Student: A loop tryptophan marks this site on bacterial steroid delta-isomerase, the target of an antibody Fv.

The target is: MTSEALMKQQMQAYIDGFNRSDAQAIADLYADDATVEDPVGAPLRVGKAAIAEFYRASIATGAKLKLAAPIRGSHGNCAAMAFDVELNMPEGRALIHVIDVMSFDEAGRFTSMKAYWGPGDMLLGGQR

The starting Fv is: VH: QITLKESGPTLVKPTQTLTLTCTVSGFDMFFLVVHWIRQPPGKALEWLGVILFGGVTFYNAAFMSRLTITKDNSKNQVVLTMNNMDPVDTATYYCARPDGDRRGFAYWGQGTLVTVSS VL: DIQMTQSPSSLSASVGDRVTITCKASQDISNYLAWYQQKPGKAPKLLIYDASNRQTGVPDRFSGSGYGTDFTFTISSLQPEDIATYFCQQTDSLPYTFGQGTKLEIK

Computed backbone of the complex, before any changes:
């Protein structure tokens, strides 16, 4: 059973690694056979190689993450966080409101990540 | 290398629905932003609409009642559907995208001429 | 919608000449303007973005300037391969809009 403190530490490391544009640091948070569904409803990415490619592409957009609330632990091996994604797109400045939910193994690596955001959670050119 | 290629019918009868596909290679389809633009013979380009991350779309108001843009990530395709075609809709149709620095369309398909006539 | 007015509608010049084309926006678009080259039967090719920045691989003879509503595109020394139609696009807001074009011919 991984600790709540370790889960929150790993969730913060995800935010920090993303914001310094370090795709490998993010991929290293995952177990070798982990999955990413981002957003939920998109094709599942399986295994560390596919996950690393996903984060390289995500970082290449120039996206930055800002926590919207304190990271949440649980009474089990899952944790969640709400954050905003900020992008500067040719079409305008975009903001996406996201909730990530991760499951953990006993070593504190992510075994799954699901990102929740729908079309209505993306704002273009507006106040955040 | 990013490539874009339009395909679909080259002849459509008035009132019929046009369906065009833009096949994309060399880019992660989830993060792909694709615009549709047309050029009537001898006239200026007209922007039709865009599909963004997660299927978020914006359409030119002049076309939005008849226009739908979708993604099929499993086929590496962006699909344009335009209902109720009229001879004035005869044009070369392009899919295009900006690069990461944005501000203009760095990547264009070859274009496909769509003729609307009886 | 932002109207883009381009002049002249056509232009004839000799190899080696300096060519200037102008584009005027119906409202302030800051520096959000692109210039394209289009040869017959081909897709447009992006030359200039943000009013003055050359796209990768575009020769130094192509340049742009302007801010607000008045923009200028220049070919410093016209080459035979520059025969094309040139047009501007505002990239400030949706819907994107394009100039009618300037057909450039060599005498």

How do I read the comparisons?

Tutor: Each design is compared with the template, the best so far. HC and LC mark the antibody's heavy and light chains, each numbered sequentially. All structures and outcomes are predictions, untested by experiment.

Student: Should HC phenylalanine 30 to asparagine, with LC asparagine 53 to serine, go into affinity maturation?

Tutor: No; the pair is predicted to undermine binding. HC Phe30 rests against target Pro39 and Trp117, which a small polar amide probably covers poorly. LC Asn53 has no steady contact to lose. The variant cannot be placed reliably, so its contacts are unknown.

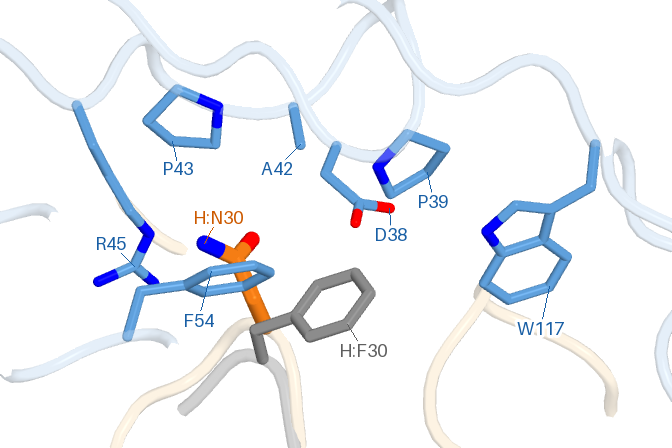
HC phenylalanine 30 to asparagine on the template's pose, with the old side chain gray, the new orange, and target residues, including Pro39 and Trp117, blue. Throughout, dashed lines are the polar contacts of just the one model drawn; the text goes by what most predictions agree on, which may be fewer bonds.

Student: How does HC arginine 102 to tryptophan, with LC threonine 91 to tryptophan, fare?

Tutor: It fares worse in the prediction. HC Arg102 only grazes target Met89 and Pro90, and LC Thr91 makes no lasting contact. Two bulky rings may not fit, though no dependable pose shows this.

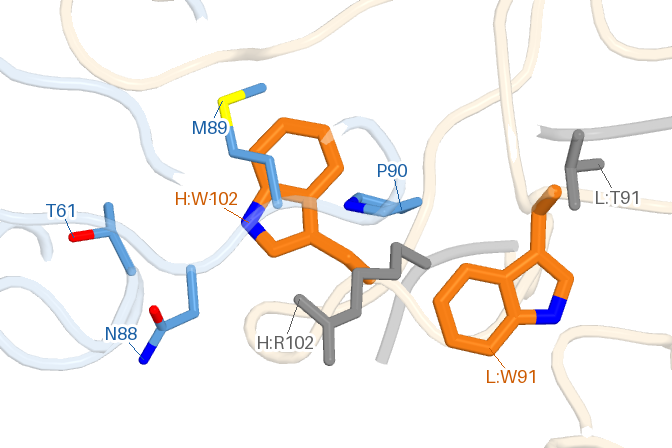
HC arginine 102 and LC threonine 91, each to tryptophan, with target Met89 and Pro90.

Student: Classify the effect of HC leucine 52 to tyrosine with phenylalanine 53 to leucine.

Tutor: Predicted binding decreases. HC Leu52 lies against target Glu91 and Met122, and HC Phe53 against target Leu87 and Met89. Enlarging one and shrinking the other may spoil the fit; the new arrangement is uncertain.

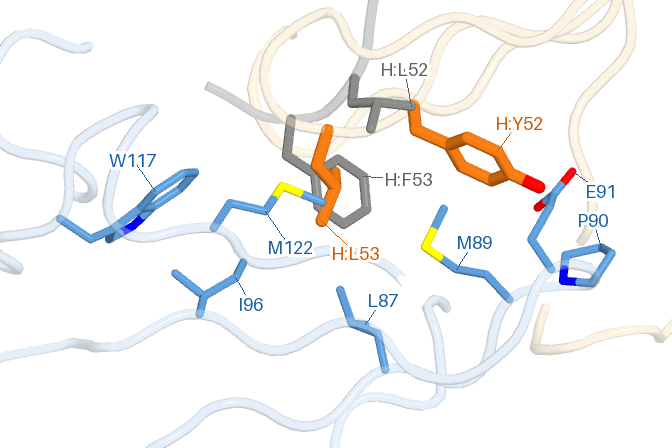
HC leucine 52 to tyrosine and phenylalanine 53 to leucine, with target Leu87, Met89 and Met122.

Student: Should HC aspartate 28 to threonine, leucine 52 to isoleucine and phenylalanine 53 to tyrosine go forward?

Tutor: No; they are expected to weaken binding. Threonine cannot keep HC Asp28's salt bridge to target Arg45, and tyrosine brings a hydroxyl to a greasy patch. Either could matter, but the pose is unresolved.

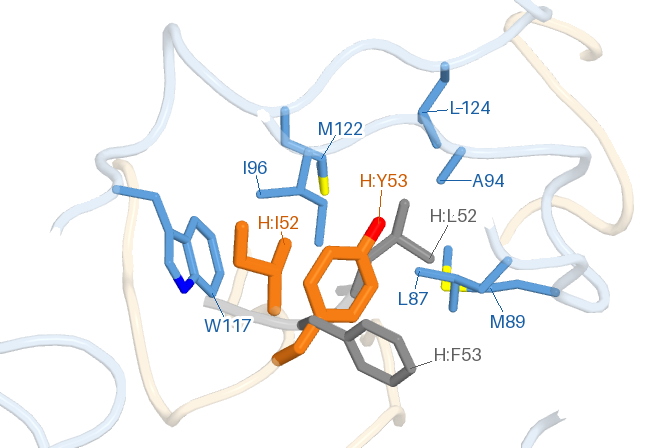
HC leucine 52 to isoleucine and phenylalanine 53 to tyrosine, with target Leu87, Met89 and Ile96.

Student: How do HC valine 33 to tyrosine, phenylalanine 53 to methionine and phenylalanine 58 to isoleucine compare with the template?

Tutor: They are predicted to fare worse. The rings against target Leu87, Met89 and Leu124 disappear, while HC Val33, which skims target Met89 and Glu91, grows. Hydrophobicity alone may not suffice, although no clear pose emerges.

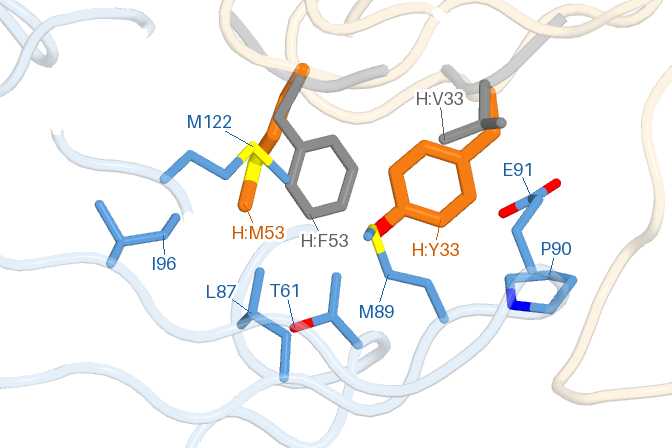
HC valine 33 to tyrosine and phenylalanine 53 to methionine, with target Leu87, Met89 and Glu91.

Student: Classify HC phenylalanine 30 to threonine with arginine 102 to glycine.

Tutor: Modelled binding decreases, and placement is unreliable. Threonine probably cannot replace the ring against target Pro39 and Trp117, and glycine may loosen the third HC binding loop.

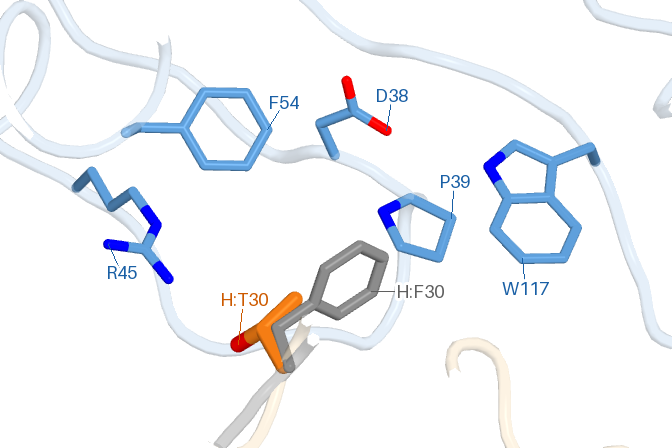
HC phenylalanine 30 to threonine on the template's pose, with target Pro39 and Trp117.

Student: Should HC aspartate 28 to tryptophan, HC valine 50 to arginine and LC tyrosine 96 to lysine be kept?

Tutor: No; predicted binding suffers. They remove the partners for target Arg45's salt bridge and a hydrogen bond to target Pro90's backbone. HC Val50, without steady target contact, also becomes large and charged. New contacts cannot be assigned.

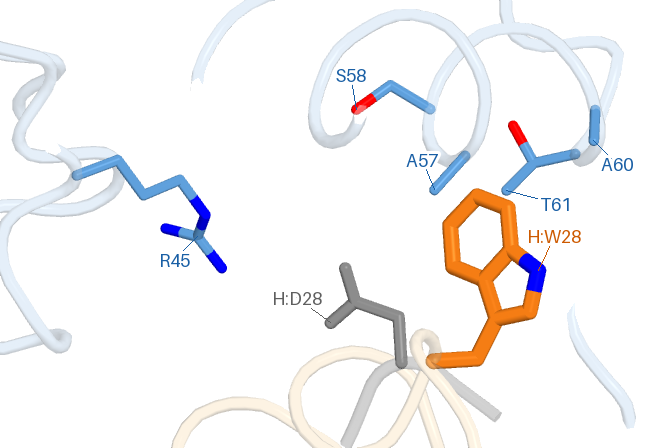
HC aspartate 28 to tryptophan, with target Arg45, Ala57 and Thr61.

Student: How do HC phenylalanine 30 to isoleucine, HC arginine 103 to serine and LC tyrosine 96 to threonine fare?

Tutor: Worse, by prediction, with no trustworthy pose. HC Arg103 and LC Tyr96 both hydrogen-bond to target Pro90's backbone, which shorter side chains may not reach. The ring against target Trp117 goes too.

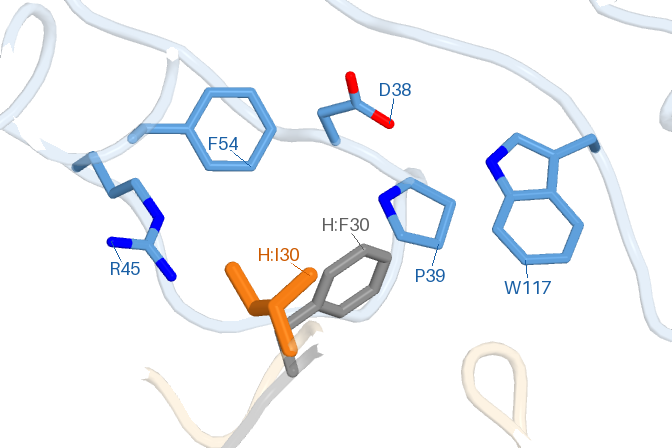
HC phenylalanine 30 to isoleucine on the template's pose, with target Pro39 and Trp117.

Student: Classify HC phenylalanine 30 to leucine, glycine 54 to glutamate and arginine 103 to threonine.

Tutor: Computed binding decreases. Besides replacing that ring and a hydrogen-bond donor to target Pro90, this puts a charge where HC Gly54 brushes target Trp117. The pose is too uncertain to suggest which matters.

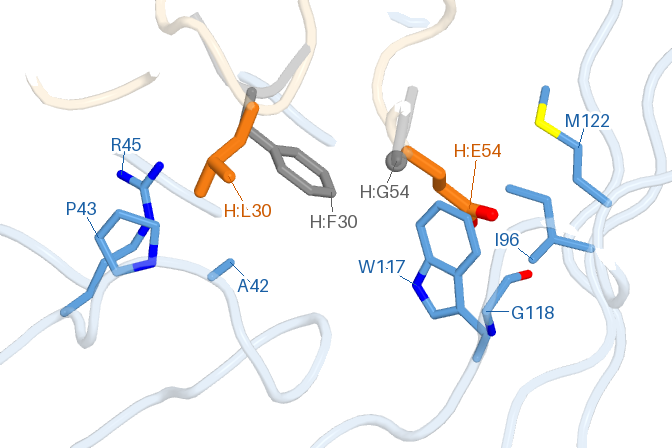
HC phenylalanine 30 to leucine and glycine 54 to glutamate on the template's pose, with target Arg45 and Trp117.

Student: Should HC phenylalanine 30 to leucine, glycine 54 to leucine and arginine 102 to tyrosine advance?

Tutor: No; they are predicted to impair binding. Extra bulk near target Trp117 and Pro90 apparently does not make up for losing HC Phe30, though the new geometry is unknown.

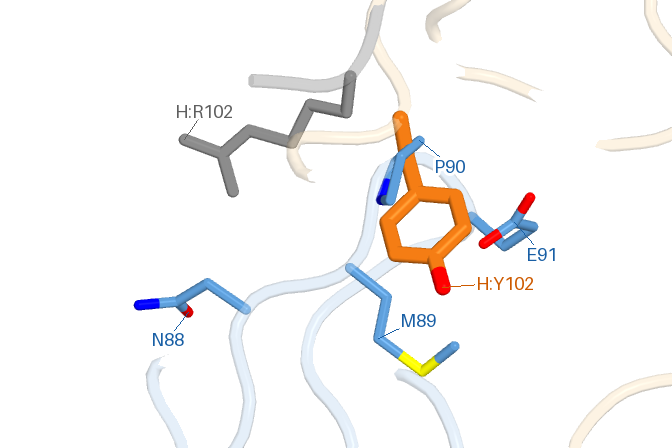
HC arginine 102 to tyrosine on the template's pose, with target Met89 and Pro90.

Student: How does HC arginine 102 to lysine, with LC leucine 94 to phenylalanine, fare?

Tutor: It fares far better in the prediction and becomes the template. LC Leu94 has no steady contact, whereas LC Phe94 packs against target Glu91 and Leu124. HC Lys102, like the arginine, only grazes target Pro90. Elsewhere, HC Val56 gains packing with target Trp117 and HC Arg103 with target Pro90, while LC Tyr96 loses its hydrogen bond. The larger ring plausibly helps by reaching carbon atoms that leucine misses, but neither substitution is tried alone.

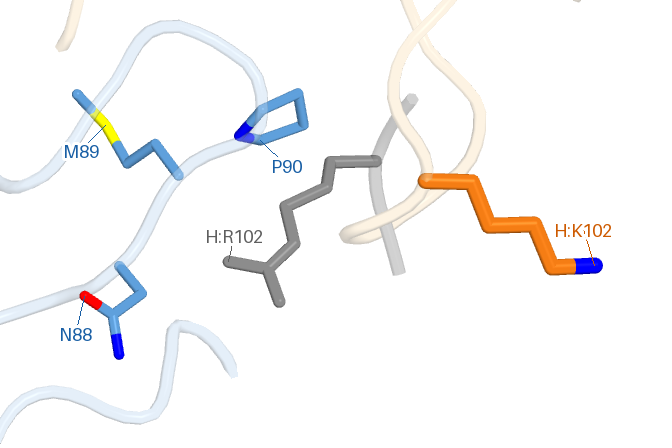
HC arginine 102 to lysine, with target Asn88, Met89 and Pro90.

Student: Classify HC phenylalanine 30 to asparagine, HC glycine 100 to aspartate and LC serine 30 to aspartate.

Tutor: Predicted binding decreases sharply. The pose shifts, ending HC Phe30's packing with target Pro39 and HC Gly100's light touch on target Pro90. None of the new polar residues finds a steady partner.

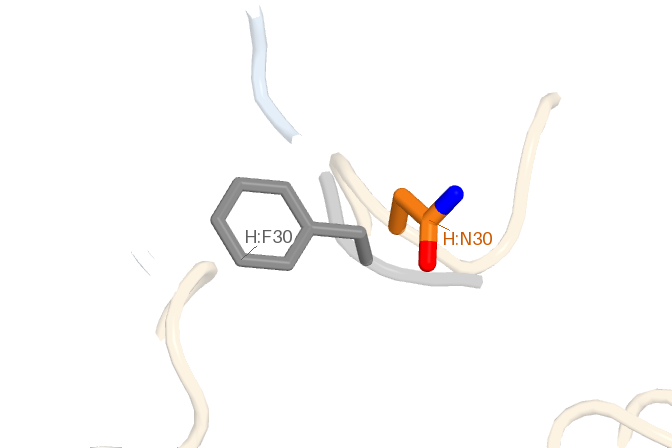
HC phenylalanine 30 to asparagine, with the template laid onto the new pose and no target residue close enough to draw.

Student: Should HC aspartate 28 to tyrosine and lysine 102 to phenylalanine go in?

Tutor: No; they are expected to undermine binding severely. Tyrosine lacks the charge to pair with target Arg45, and phenylalanine replaces a lysine that hardly meets the target. The lost salt bridge is a plausible cause, but no reliable pose confirms it.

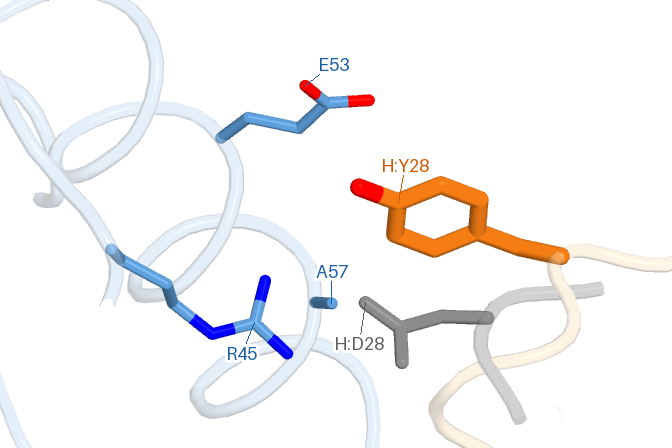
HC aspartate 28 to tyrosine on the template's pose, with target Arg45, Glu53 and Ala57.

Student: How do HC glycine 55 to aspartate, valine 56 to lysine and aspartate 101 to lysine fare?

Tutor: They are predicted to fare better, and all three join the template. HC Val56 packs against target Trp117 and Met122; HC Lys56 lies along target Pro119 and Met122 and hydrogen-bonds to their backbones. A long carbon chain ending in an amine seems to suit that surface. HC Asp55 newly brushes target Pro119, and HC Lys101 skims target Ala60, Thr61 and Gly62, besides Pro90, which the aspartate also touches. LC Asp28 and Tyr32 engage target Arg128 too, so the credit cannot be assigned to one substitution.

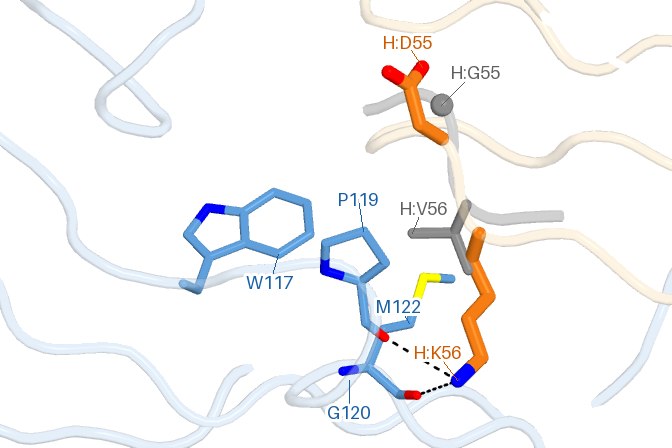
HC glycine 55 to aspartate and valine 56 to lysine, with target Trp117, Pro119 and Met122.

Student: Classify HC phenylalanine 31 to histidine, glycine 54 to phenylalanine and lysine 102 to valine.

Tutor: Modelled binding decreases greatly. HC Phe31 covers target Phe54, Ala57, Ser58 and Thr61 on a helix, whereas the more polar histidine holds no steady contact. HC Phe30 also loses target Pro39 and Trp117, and HC Phe53 loses target Ile96. The new HC Phe54 does pack against target Trp117, apparently without compensating, and HC Val102 still just grazes target Pro90.

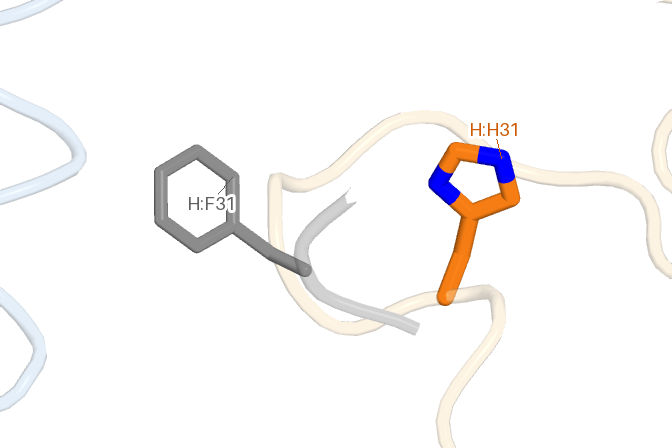
HC phenylalanine 31 to histidine, with the template laid onto the new pose and no target residue close enough to draw.

Student: Which design is best overall?

Tutor: The one carrying HC Asp55, Lys56, Lys101 and Lys102 with LC Phe94. It is predicted to bind far better than the start, with a confidently modelled interface.

Its sequence is: VH: QITLKESGPTLVKPTQTLTLTCTVSGFDMFFLVVHWIRQPPGKALEWLGVILFGDKTFYNAAFMSRLTITKDNSKNQVVLTMNNMDPVDTATYYCARPDGKKRGFAYWGQGTLVTVSS VL: DIQMTQSPSSLSASVGDRVTITCKASQDISNYLAWYQQKPGKAPKLLIYDASNRQTGVPDRFSGSGYGTDFTFTISSLQPEDIATYFCQQTDSFPYTFGQGTKLEIK

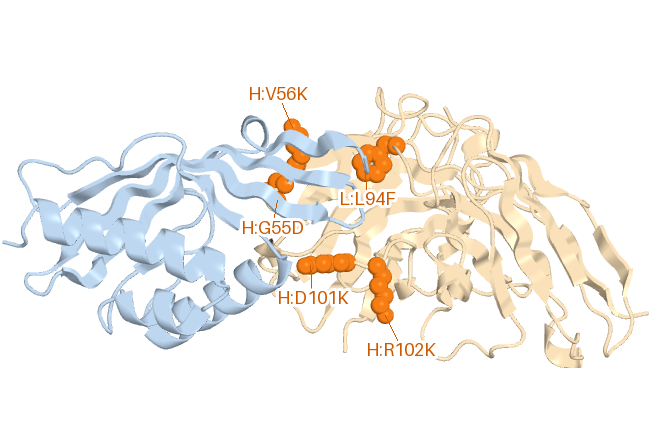
The final complex, with the target pale blue, the binder pale orange and the substituted side chains as orange spheres.

Student: What does this target want from a binder?

Tutor: The predictions favor an aromatic core: HC Phe30 against target Pro39 and Trp117, HC Phe31 on the helix, HC Phe53 against target Leu87, Met89 and Ile96, and HC Phe58 and LC Phe94 at target Leu124.

Around it they favor matched polar groups: acidic HC Asp28 for target Arg45, acidic LC Asp28 and Asp92 for target Arg128, and hydrogen bonds from HC His35 to target Glu91, HC Arg103 to target Gln127, and HC Lys56 to the target backbone.

They argue against replacing the HC phenylalanines or HC Asp28. Every design doing so fares worse, although each also carries other substitutions. The favored course is to preserve those contacts and extend the interface at its edges.